User: The target is the bacterial UPF0235 protein CR990_00020, and the binder is a nanobody.

Target: MTGAANADWLEENAEGLVLRIYVQPRASRNAVAGVHDSRLKLRLAAPPVDGAANKMCLKYLAKLLKRPKSDLEIISGASSRNKRIFCRVPDAAARRAAVNGLLDLAGQGRAEHFSGP

Starting design: QVQLQESGGGLVQPGGSLRLSCAASGRTDDNNTMGWFRQAPGKGREFVASIIVRNGVTDYTDSVKGRFTISRDNAKNTMYLQMNNLKPEDTATYYCARVEGNRLLRRPSDYDHWGQGTQVTVSS

In silico complex, binder last:
């Protein structure tokens, strides 16, 4: 089963995750800032030059996903604020955990999920 | 060094199906992107679909979404294009193409290696 969509900005296949990202550089700190135009919005503490913003984008996403940077790759939009990024997560259980974690960070966690009082 | 050979073209009626194949020889690693382009008489080469071989991520031009499926079989070093519900406007010479790197690429100039083409004709 490949290519399933979990949100407009998040797809998975058997090899990993495809993220649609909107990058806002020149931030005071790295942060997930919700969803913007069907993309996960990231504020990045980096100057608005392609190399620096791209490097910070991959570094921050790797941290959020708890994956090494070598598992992440910009597959579209290296010179654009609108990027598509692949994260390699071939293990299905790890991939589902990563999907759930990203949805929670974006404020799109499952409604049936209960946390205590 | 990389050589590409298309096959599977032919004549079909509107609504028919064909499966194109692109066999790659030489390089066998998965650090590449492969694509299908088509060229109708009097036109330039038009992007149809692409796949990043390592991770299976695909891209399609709008006019073929839902009708065409690109896939690959890494064990056979072969990429495929399943073409369903074919229309007369799909008539063209179809080319496979390859480039190093893992990027979704749509321009013919983005690709370094090309096959010789296979004819697809959709006609009553």
């Amino acid at each position: 089963m490949t290519g399933a969509a979990n949100a407009d900005w998040l797809e998975e296949n058997a090899e990993g995750l495809v993220l649609r990202i909107y990058v806002q550089p020149r931030a005071s700190r790295n942060a997930v800032a919700g969803v913007h135009d069907s993309r996960l919005k990231l504020r990045l503490a980096a100057p608005p030059v392609d190399g620096a913003a791209n490097k910070m984008c991959l570094k921050y996403l790797a941290k959020l996903l708890k994956r090494p940077k070598s598992d992440l790759e910009i597959i579209s939009g290296a010179s654009s604020r609108n990027k598509r990024i692949f994260c390699r997560v071939p293990d299905a259980a790890a991939r589902r955990a990563a999907v759930n974690g990203l949805l929670d960070l974006a404020g799109q966690g499952r409604a049936e999920h209960f946390s205590g009082p | 060094q990389v050589q590409l050979q298309e096959s599977g073209g032919g004549l079909v009626q509107p609504g028919g199906s064909l499966r194109l194949s692109c066999a790659a020889s030489g390089r066998t690693d998965d650090n590449n992107t492969m694509g299908w382009f088509r060229q109708a008489p009097g036109k330039g080469r038009e992007f149809v679909a692409s796949i990043i071989v390592r991770n299976g991520v695909t891209d399609y031009t709008d006019s073929v979404k839902g009708r065409f499926t690109i896939s690959r079989d890494n064990a056979k070093n072969t990429m495929y294009l399943q073409m369903n519900n074919l229309k007369p406007e799909d008539t063209a010479t179809y080319y496979c193409a390859r480039v190093e790197g893992n990027r979704l690429l749509r321009r013919p100039s983005d690709y370094d290696h090309w096959g010789q083409g296979t004819q697809v004709t959709v006609s009553s």

How does this design sit on the target?

Model: The structures and binding changes described here all come from computation, and none is confirmed by measurement. Numbering is sequential along each chain, with no antibody scheme.

The binder lies against the target's strands. In CDR2, Ile52 rests on target Ile75, and Val57 nestles among target Val18, Ile75 and Phe86. Binder Asn55 meets target Phe86 and makes a backbone hydrogen bond to target Asn13, in a loop. In CDR3, Asn102 hydrogen-bonds to target Glu73, while Leu104 pairs backbones with target Ile75 and leans on it and target Arg84. This is the first template, meaning the best design so far, to which edits are applied.

User: Does Arg103→Ser lose or gain affinity relative to the template?

Model: Neither, by prediction. This CDR3 arginine only grazes target Ile74 and Ile75, and serine still brushes Ile75, so the long side chain seems to add little here. The template stays.

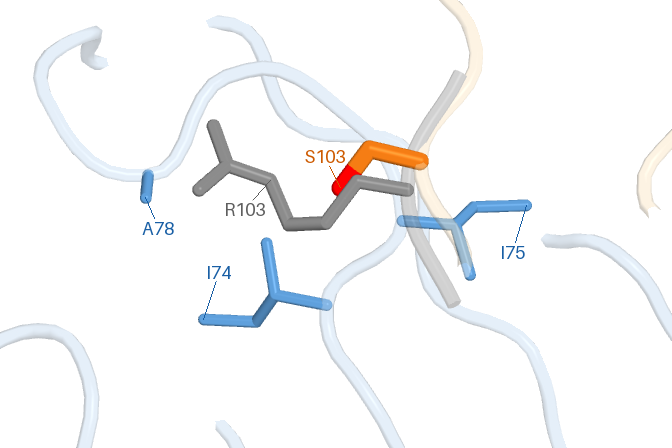
Arg103→Ser near target Ile74, Ile75 and Ala78, with the old side chain gray, the new one orange and target residues blue. Dashes in these pictures mark polar contacts in a single prediction; the discussion ignores those that don't recur across predictions.

User: So if I introduce Arg54→Asn + Asn102→Tyr + Arg103→Phe + Leu104→Trp, does binding go down?

Model: Yes, predicted binding drops sharply. The design has no reliable placement, so its contacts are unknown. Three consecutive aromatics may crowd the stretch of CDR3 that holds target Glu73 and Ile75, but no single edit can be blamed.

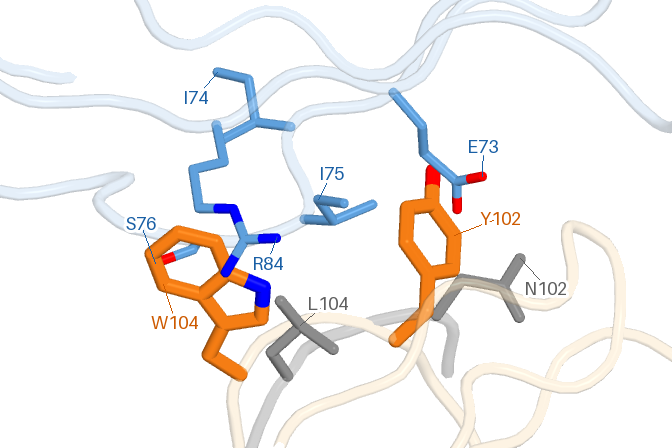
Leu104→Trp and Asn102→Tyr laid onto the template's pose, near target Glu73, Ile75 and Arg84.

User: Characterise the effect of Asn55→Tyr + Asn102→Met + Arg103→Val + Leu104→Trp.

Model: Very unfavourable: modelled binding suffers badly. Three contacting residues change together, and no dependable pose emerges. Methionine lacks the amide that bonds to target Glu73, and tryptophan may be too large beside target Ile75, though neither effect is isolated.

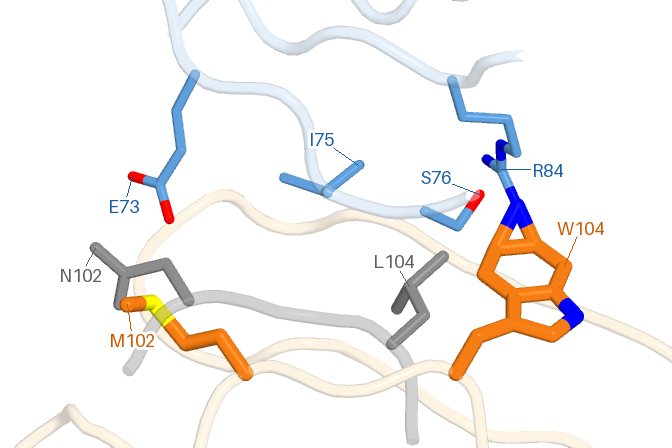
Leu104→Trp and Asn102→Met with target Glu73, Ile75, Ser76 and Arg84.

User: After Asn102→Ser, how well does this binder bind?

Model: About as well as before, the prediction says. The shorter serine gives up the hydrogen bond to target Glu73 and only skims target Glu73, Ile74 and Ile75. That bond appears dispensable when the replacement is small and polar. The template keeps asparagine.

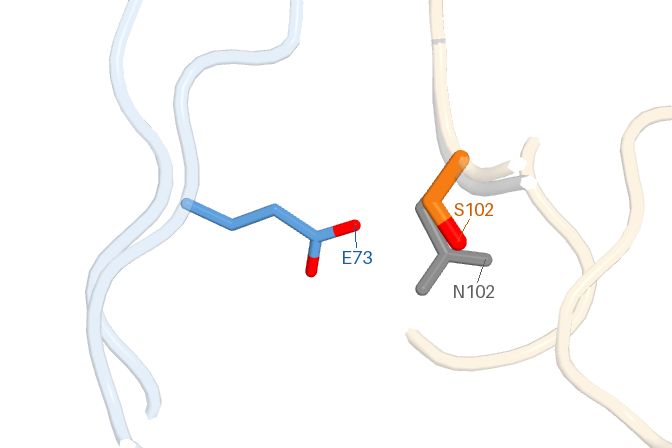
Asn102→Ser beside target Glu73.

User: If the binder carried Ile52→Val, would binding get stronger?

Model: No, it is predicted to weaken greatly. Valine is just one carbon smaller, yet the binder no longer settles into a clear position. Isoleucine's reach is probably needed for close hydrophobic contact with target Ile75.

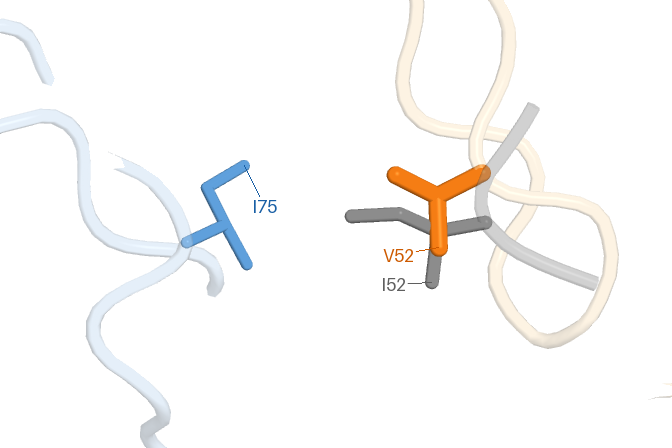
Ile52→Val beside target Ile75.

User: Does Arg54→Val lose or gain affinity?

Model: It loses predicted affinity. This CDR2 arginine lightly touches target Glu15, whereas valine makes no lasting contact. A positive charge near that glutamate may help even without tight packing.

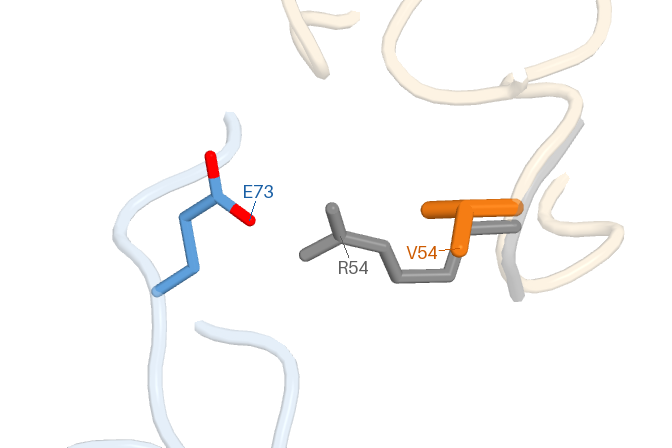
Arg54→Val with target Glu73.

User: So if I introduce Asp112→Ala, does binding go down?

Model: No, computed binding goes up, and this design becomes the template. Neither residue at this CDR3 position keeps in contact with the target, so direct contacts don't explain the gain.

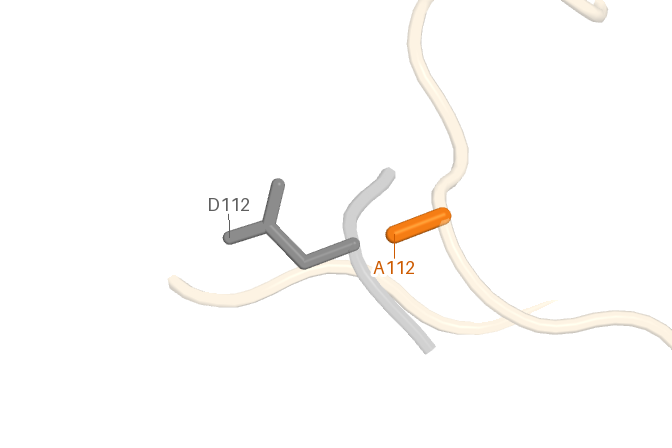
Asp112→Ala, with no target residue close enough to draw.

User: Characterise the effect of Asn55→Ser + Val57→Ala + Asn102→Asp + Arg103→Phe.

Model: Strongly unfavourable in the prediction, with a different pose. Binder positions 55 and 102 disengage, and Ala57 meets target Glu15 instead of the hydrophobic patch. In the current template, binder Arg103 bonds to the backbone of target Ile74 and rests on target Ile75; Phe103 instead lies across target Glu73, Ile75 and Phe86. Lost valine packing and repulsion between the new aspartate and target Glu73 could both contribute.

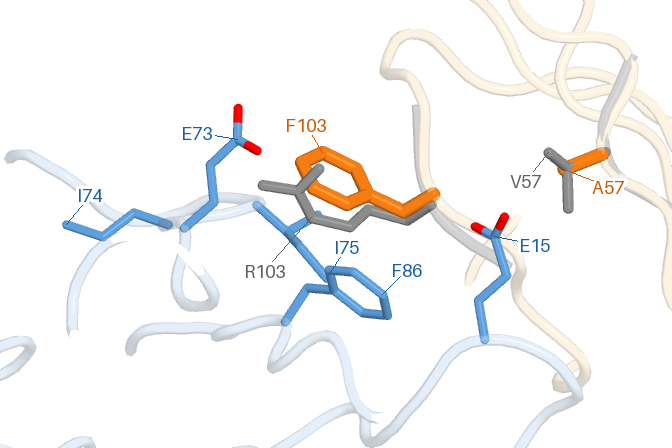
Arg103→Phe and Val57→Ala near target Glu15, Glu73, Ile75 and Phe86, with the old binder laid onto the new pose.

User: After Ile52→Ser + Asn55→Arg + Val57→Asn + Asp59→Lys, how well does it bind?

Model: It is expected to bind far less well, and its position is uncertain. Binder Asp59 only grazes target Arg84, but Ile52 and Val57 cover the hydrophobic patch around target Ile75. Making both polar plausibly removes much of that packing.

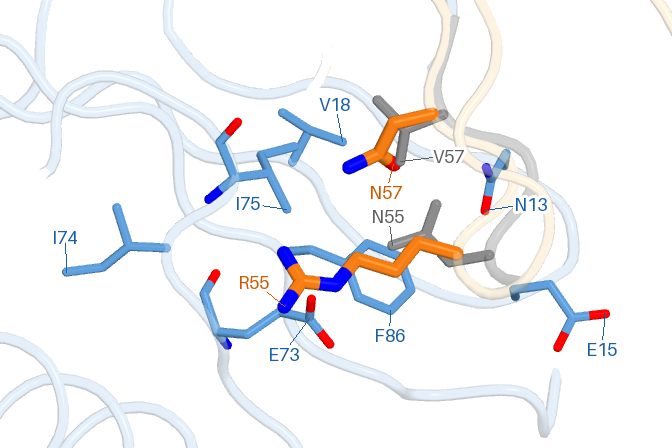
Val57→Asn and Asn55→Arg laid onto the template's pose, near target Asn13, Val18, Ile75 and Phe86.

User: If the binder carried Asn55→Trp + Gly56→Thr, would binding get stronger?

Model: Yes, it is predicted to strengthen, and both edits join the template. Trp55 keeps the backbone bond to target Asn13 and the contact with target Phe86, adding a hydrogen bond to target Glu73 and packing against target Arg88. Thr56 makes a backbone bond to target Asn13, which glycine only brushes. A ring that can donate a hydrogen bond seems suited to this partly greasy, partly charged surface, though the two edits aren't separated.

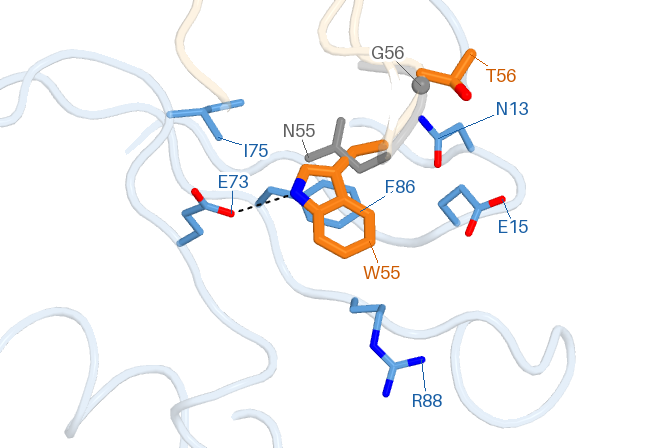
Asn55→Trp and Gly56→Thr with target Asn13, Glu73, Phe86 and Arg88.

User: Does Asn102→Tyr + Leu104→Tyr lose or gain affinity?

Model: It loses a great deal of predicted affinity, leaving no trustworthy pose. In the template these residues bond to target Glu73 and the backbone of target Ile75. Backbone pairing needs a close approach, which two bulky rings may prevent.

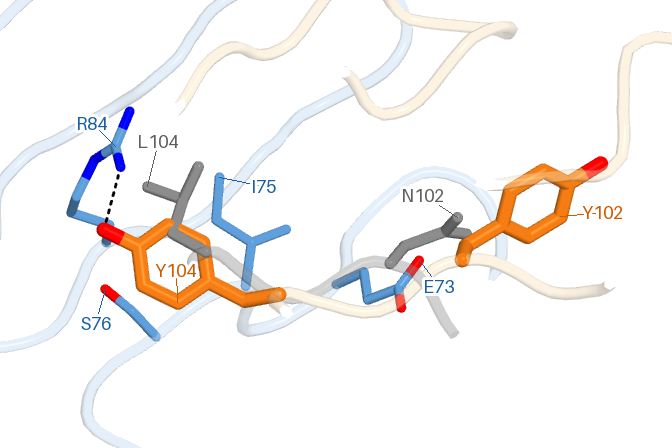
Leu104→Tyr and Asn102→Tyr with target Glu73, Ile75, Ser76 and Arg84.

User: So if I introduce Trp55→Tyr + Val99→Thr + Leu104→Ile + Asp110→Glu, does binding go down?

Model: No, modelled binding goes up, and all four carry forward. Tyr55 retains the bonds to target Asn13 and Glu73 and the contact with target Phe86, while trading packing on target Arg88 for Glu73 and Ile75. Ile104 preserves leucine's contacts and also reaches target Ser76. Binder positions 99 and 110 make no stable contact before or after. A closer fit at 55 and 104 is plausible, but the credit can't be divided.

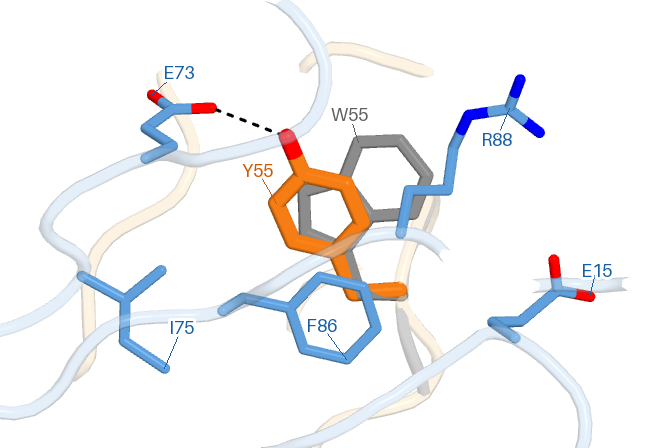
Trp55→Tyr with target Glu73, Ile75, Phe86 and Arg88.

User: Characterise the effect of Tyr55→Val + Ile104→Leu.

Model: Highly unfavourable: computed binding collapses, and the binder can't be placed reliably. Leucine serves at 104 in earlier templates, so suspicion falls on valine, which can neither hydrogen-bond to target Glu73 through its side chain nor match the ring's spread over target Ile75 and Phe86.

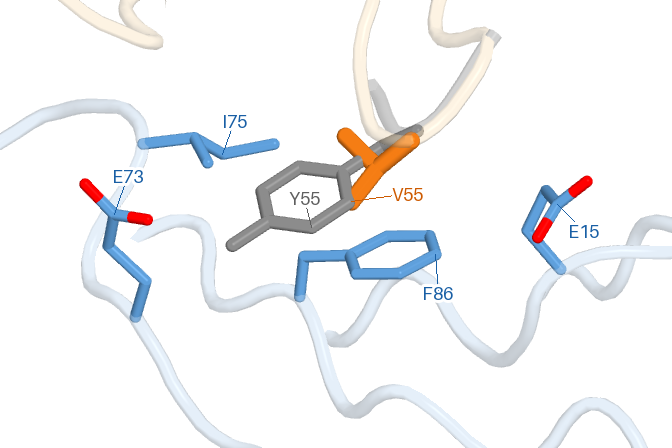
Tyr55→Val laid onto the template's pose, near target Glu73, Ile75 and Phe86.

User: After Ile52→Met + Val57→Gly, how well does it bind?

Model: Much less well, by prediction, with no settled pose. Glycine removes the side chain that sits among target Val18, Ile75 and Phe86, while flexible methionine may not reproduce isoleucine's branched fit. Either could be responsible.

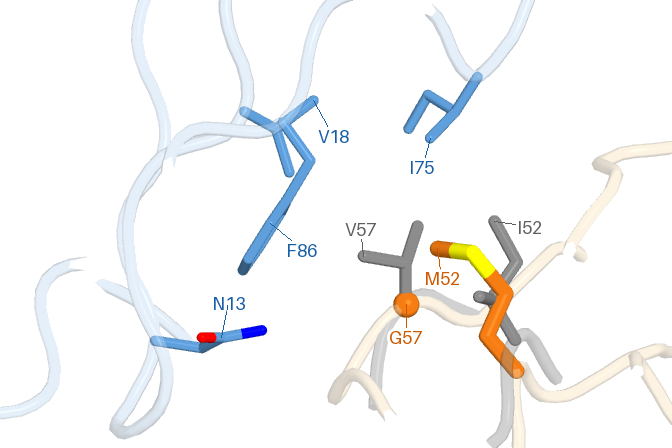
Val57→Gly and Ile52→Met laid onto the template's pose, near target Val18, Ile75 and Phe86.

User: If the binder carried Thr56→Tyr + Asn102→Ile, would binding get stronger?

Model: No, it is expected to weaken greatly. Tyr56 keeps the backbone bond to target Asn13, but Ile102 touches target Glu73 without a hydrogen bond. The unedited binder Tyr55 also loses its packing against target Glu73 and Ile75. Since serine at 102 is tolerated without the bond, this knock-on loss, or a greasy group against the glutamate, may matter more.

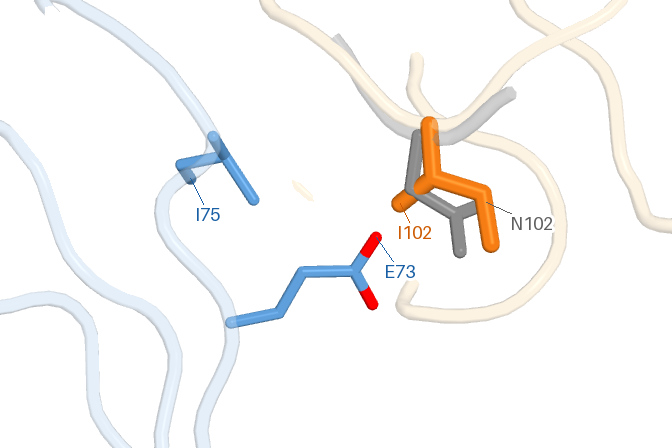
Asn102→Ile with target Glu73 and Ile75.

User: Does Arg54→Asn + Arg103→Ser lose or gain affinity?

Model: It loses modelled affinity. The faint contacts with target Glu15 and Ile75 persist, so they don't explain it. Arg103→Ser alone is neutral in the starting design, which suggests that the lost charge at binder position 54 matters.

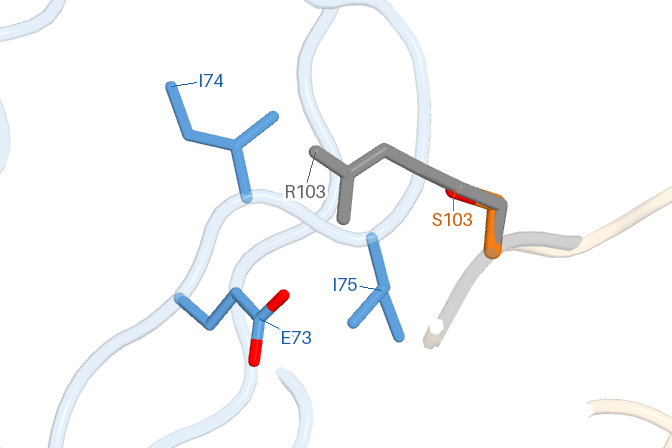
Arg103→Ser with target Glu73, Ile74 and Ile75.

User: So if I introduce Arg54→Asp + Tyr55→Ile + Val57→Leu + Arg103→Asn, does binding go down?

Model: Yes, predicted binding falls steeply, and no convincing pose remains. Aspartate may repel target Glu15, isoleucine lacks tyrosine's hydroxyl for target Glu73, and leucine may fit valine's niche poorly. Their shares are unknown.

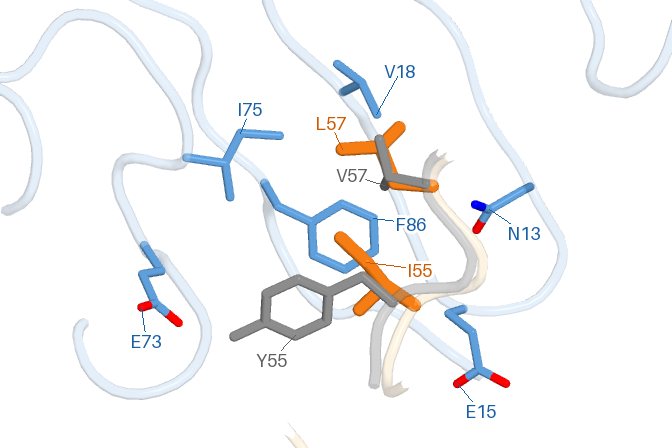
Tyr55→Ile and Val57→Leu laid onto the template's pose, near target Val18, Glu73, Ile75 and Phe86.

User: Characterise the effect of Ile52→Leu + Tyr55→Ile + Arg103→Gly + Ile104→Phe.

Model: Very unfavourable for computed binding, with the placement unresolved. Three side chains resting on target Ile75 change shape at once, and glycine may loosen CDR3. Being hydrophobic is apparently not enough here.

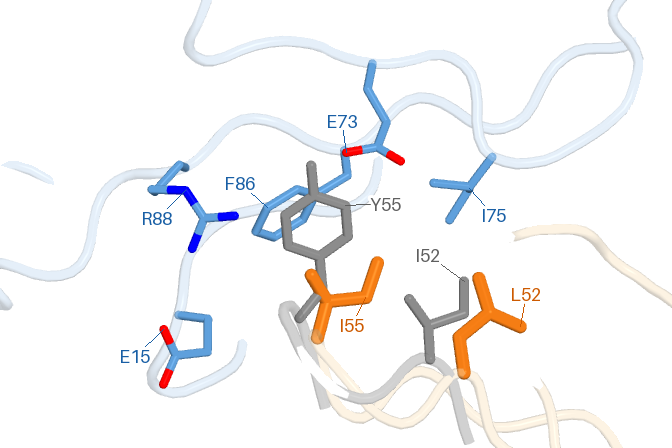
Tyr55→Ile and Ile52→Leu with target Glu73, Ile75 and Phe86.

User: Which design is best overall?

Model: The one carrying Asn55→Tyr + Gly56→Thr + Val99→Thr + Leu104→Ile + Asp110→Glu + Asp112→Ala. It is predicted to bind far better than the start, with a confidently modelled interface.

Final design: QVQLQESGGGLVQPGGSLRLSCAASGRTDDNNTMGWFRQAPGKGREFVASIIVRYTVTDYTDSVKGRFTISRDNAKNTMYLQMNNLKPEDTATYYCARTEGNRILRRPSEYAHWGQGTQVTVSS

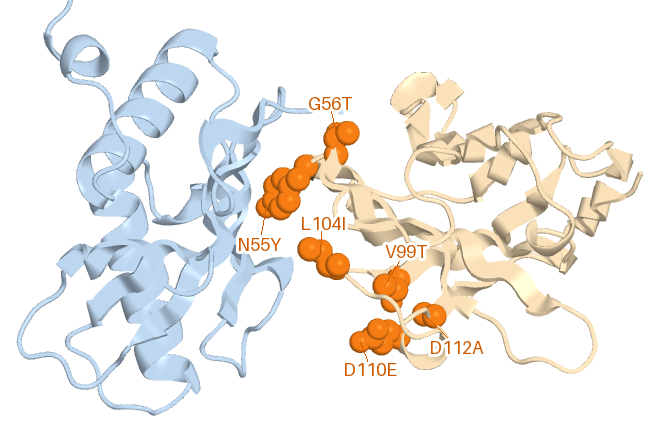
The whole final complex, with the target pale blue, the binder pale orange and side chains that differ from the start as orange spheres.

User: What does this target want from a binder?

Model: The predictions favour a closely fitted hydrophobic cover over target Val18, Ile75 and Phe86, edged with hydrogen bonds. On the binder, that means isoleucine at 52, where even valine fares badly, and valine at 57, although that position changes only alongside others. Position 55 does best as an aromatic that can bond to target Glu73, with backbone bonds from it and Thr56 to target Asn13. Position 104 suits isoleucine or leucine, pairing backbones with target Ile75, and 102 suits a small, neutral, polar residue.

Away from the core, the predictions favour keeping binder Arg54 and having alanine at 112, while 103 tolerates serine. They argue against shrinking 52 or 57 or making them polar, against valine or isoleucine at 55, and against bulky hydrophobic residues at 102 or aromatics at 104, though most of these warnings rest on combined edits.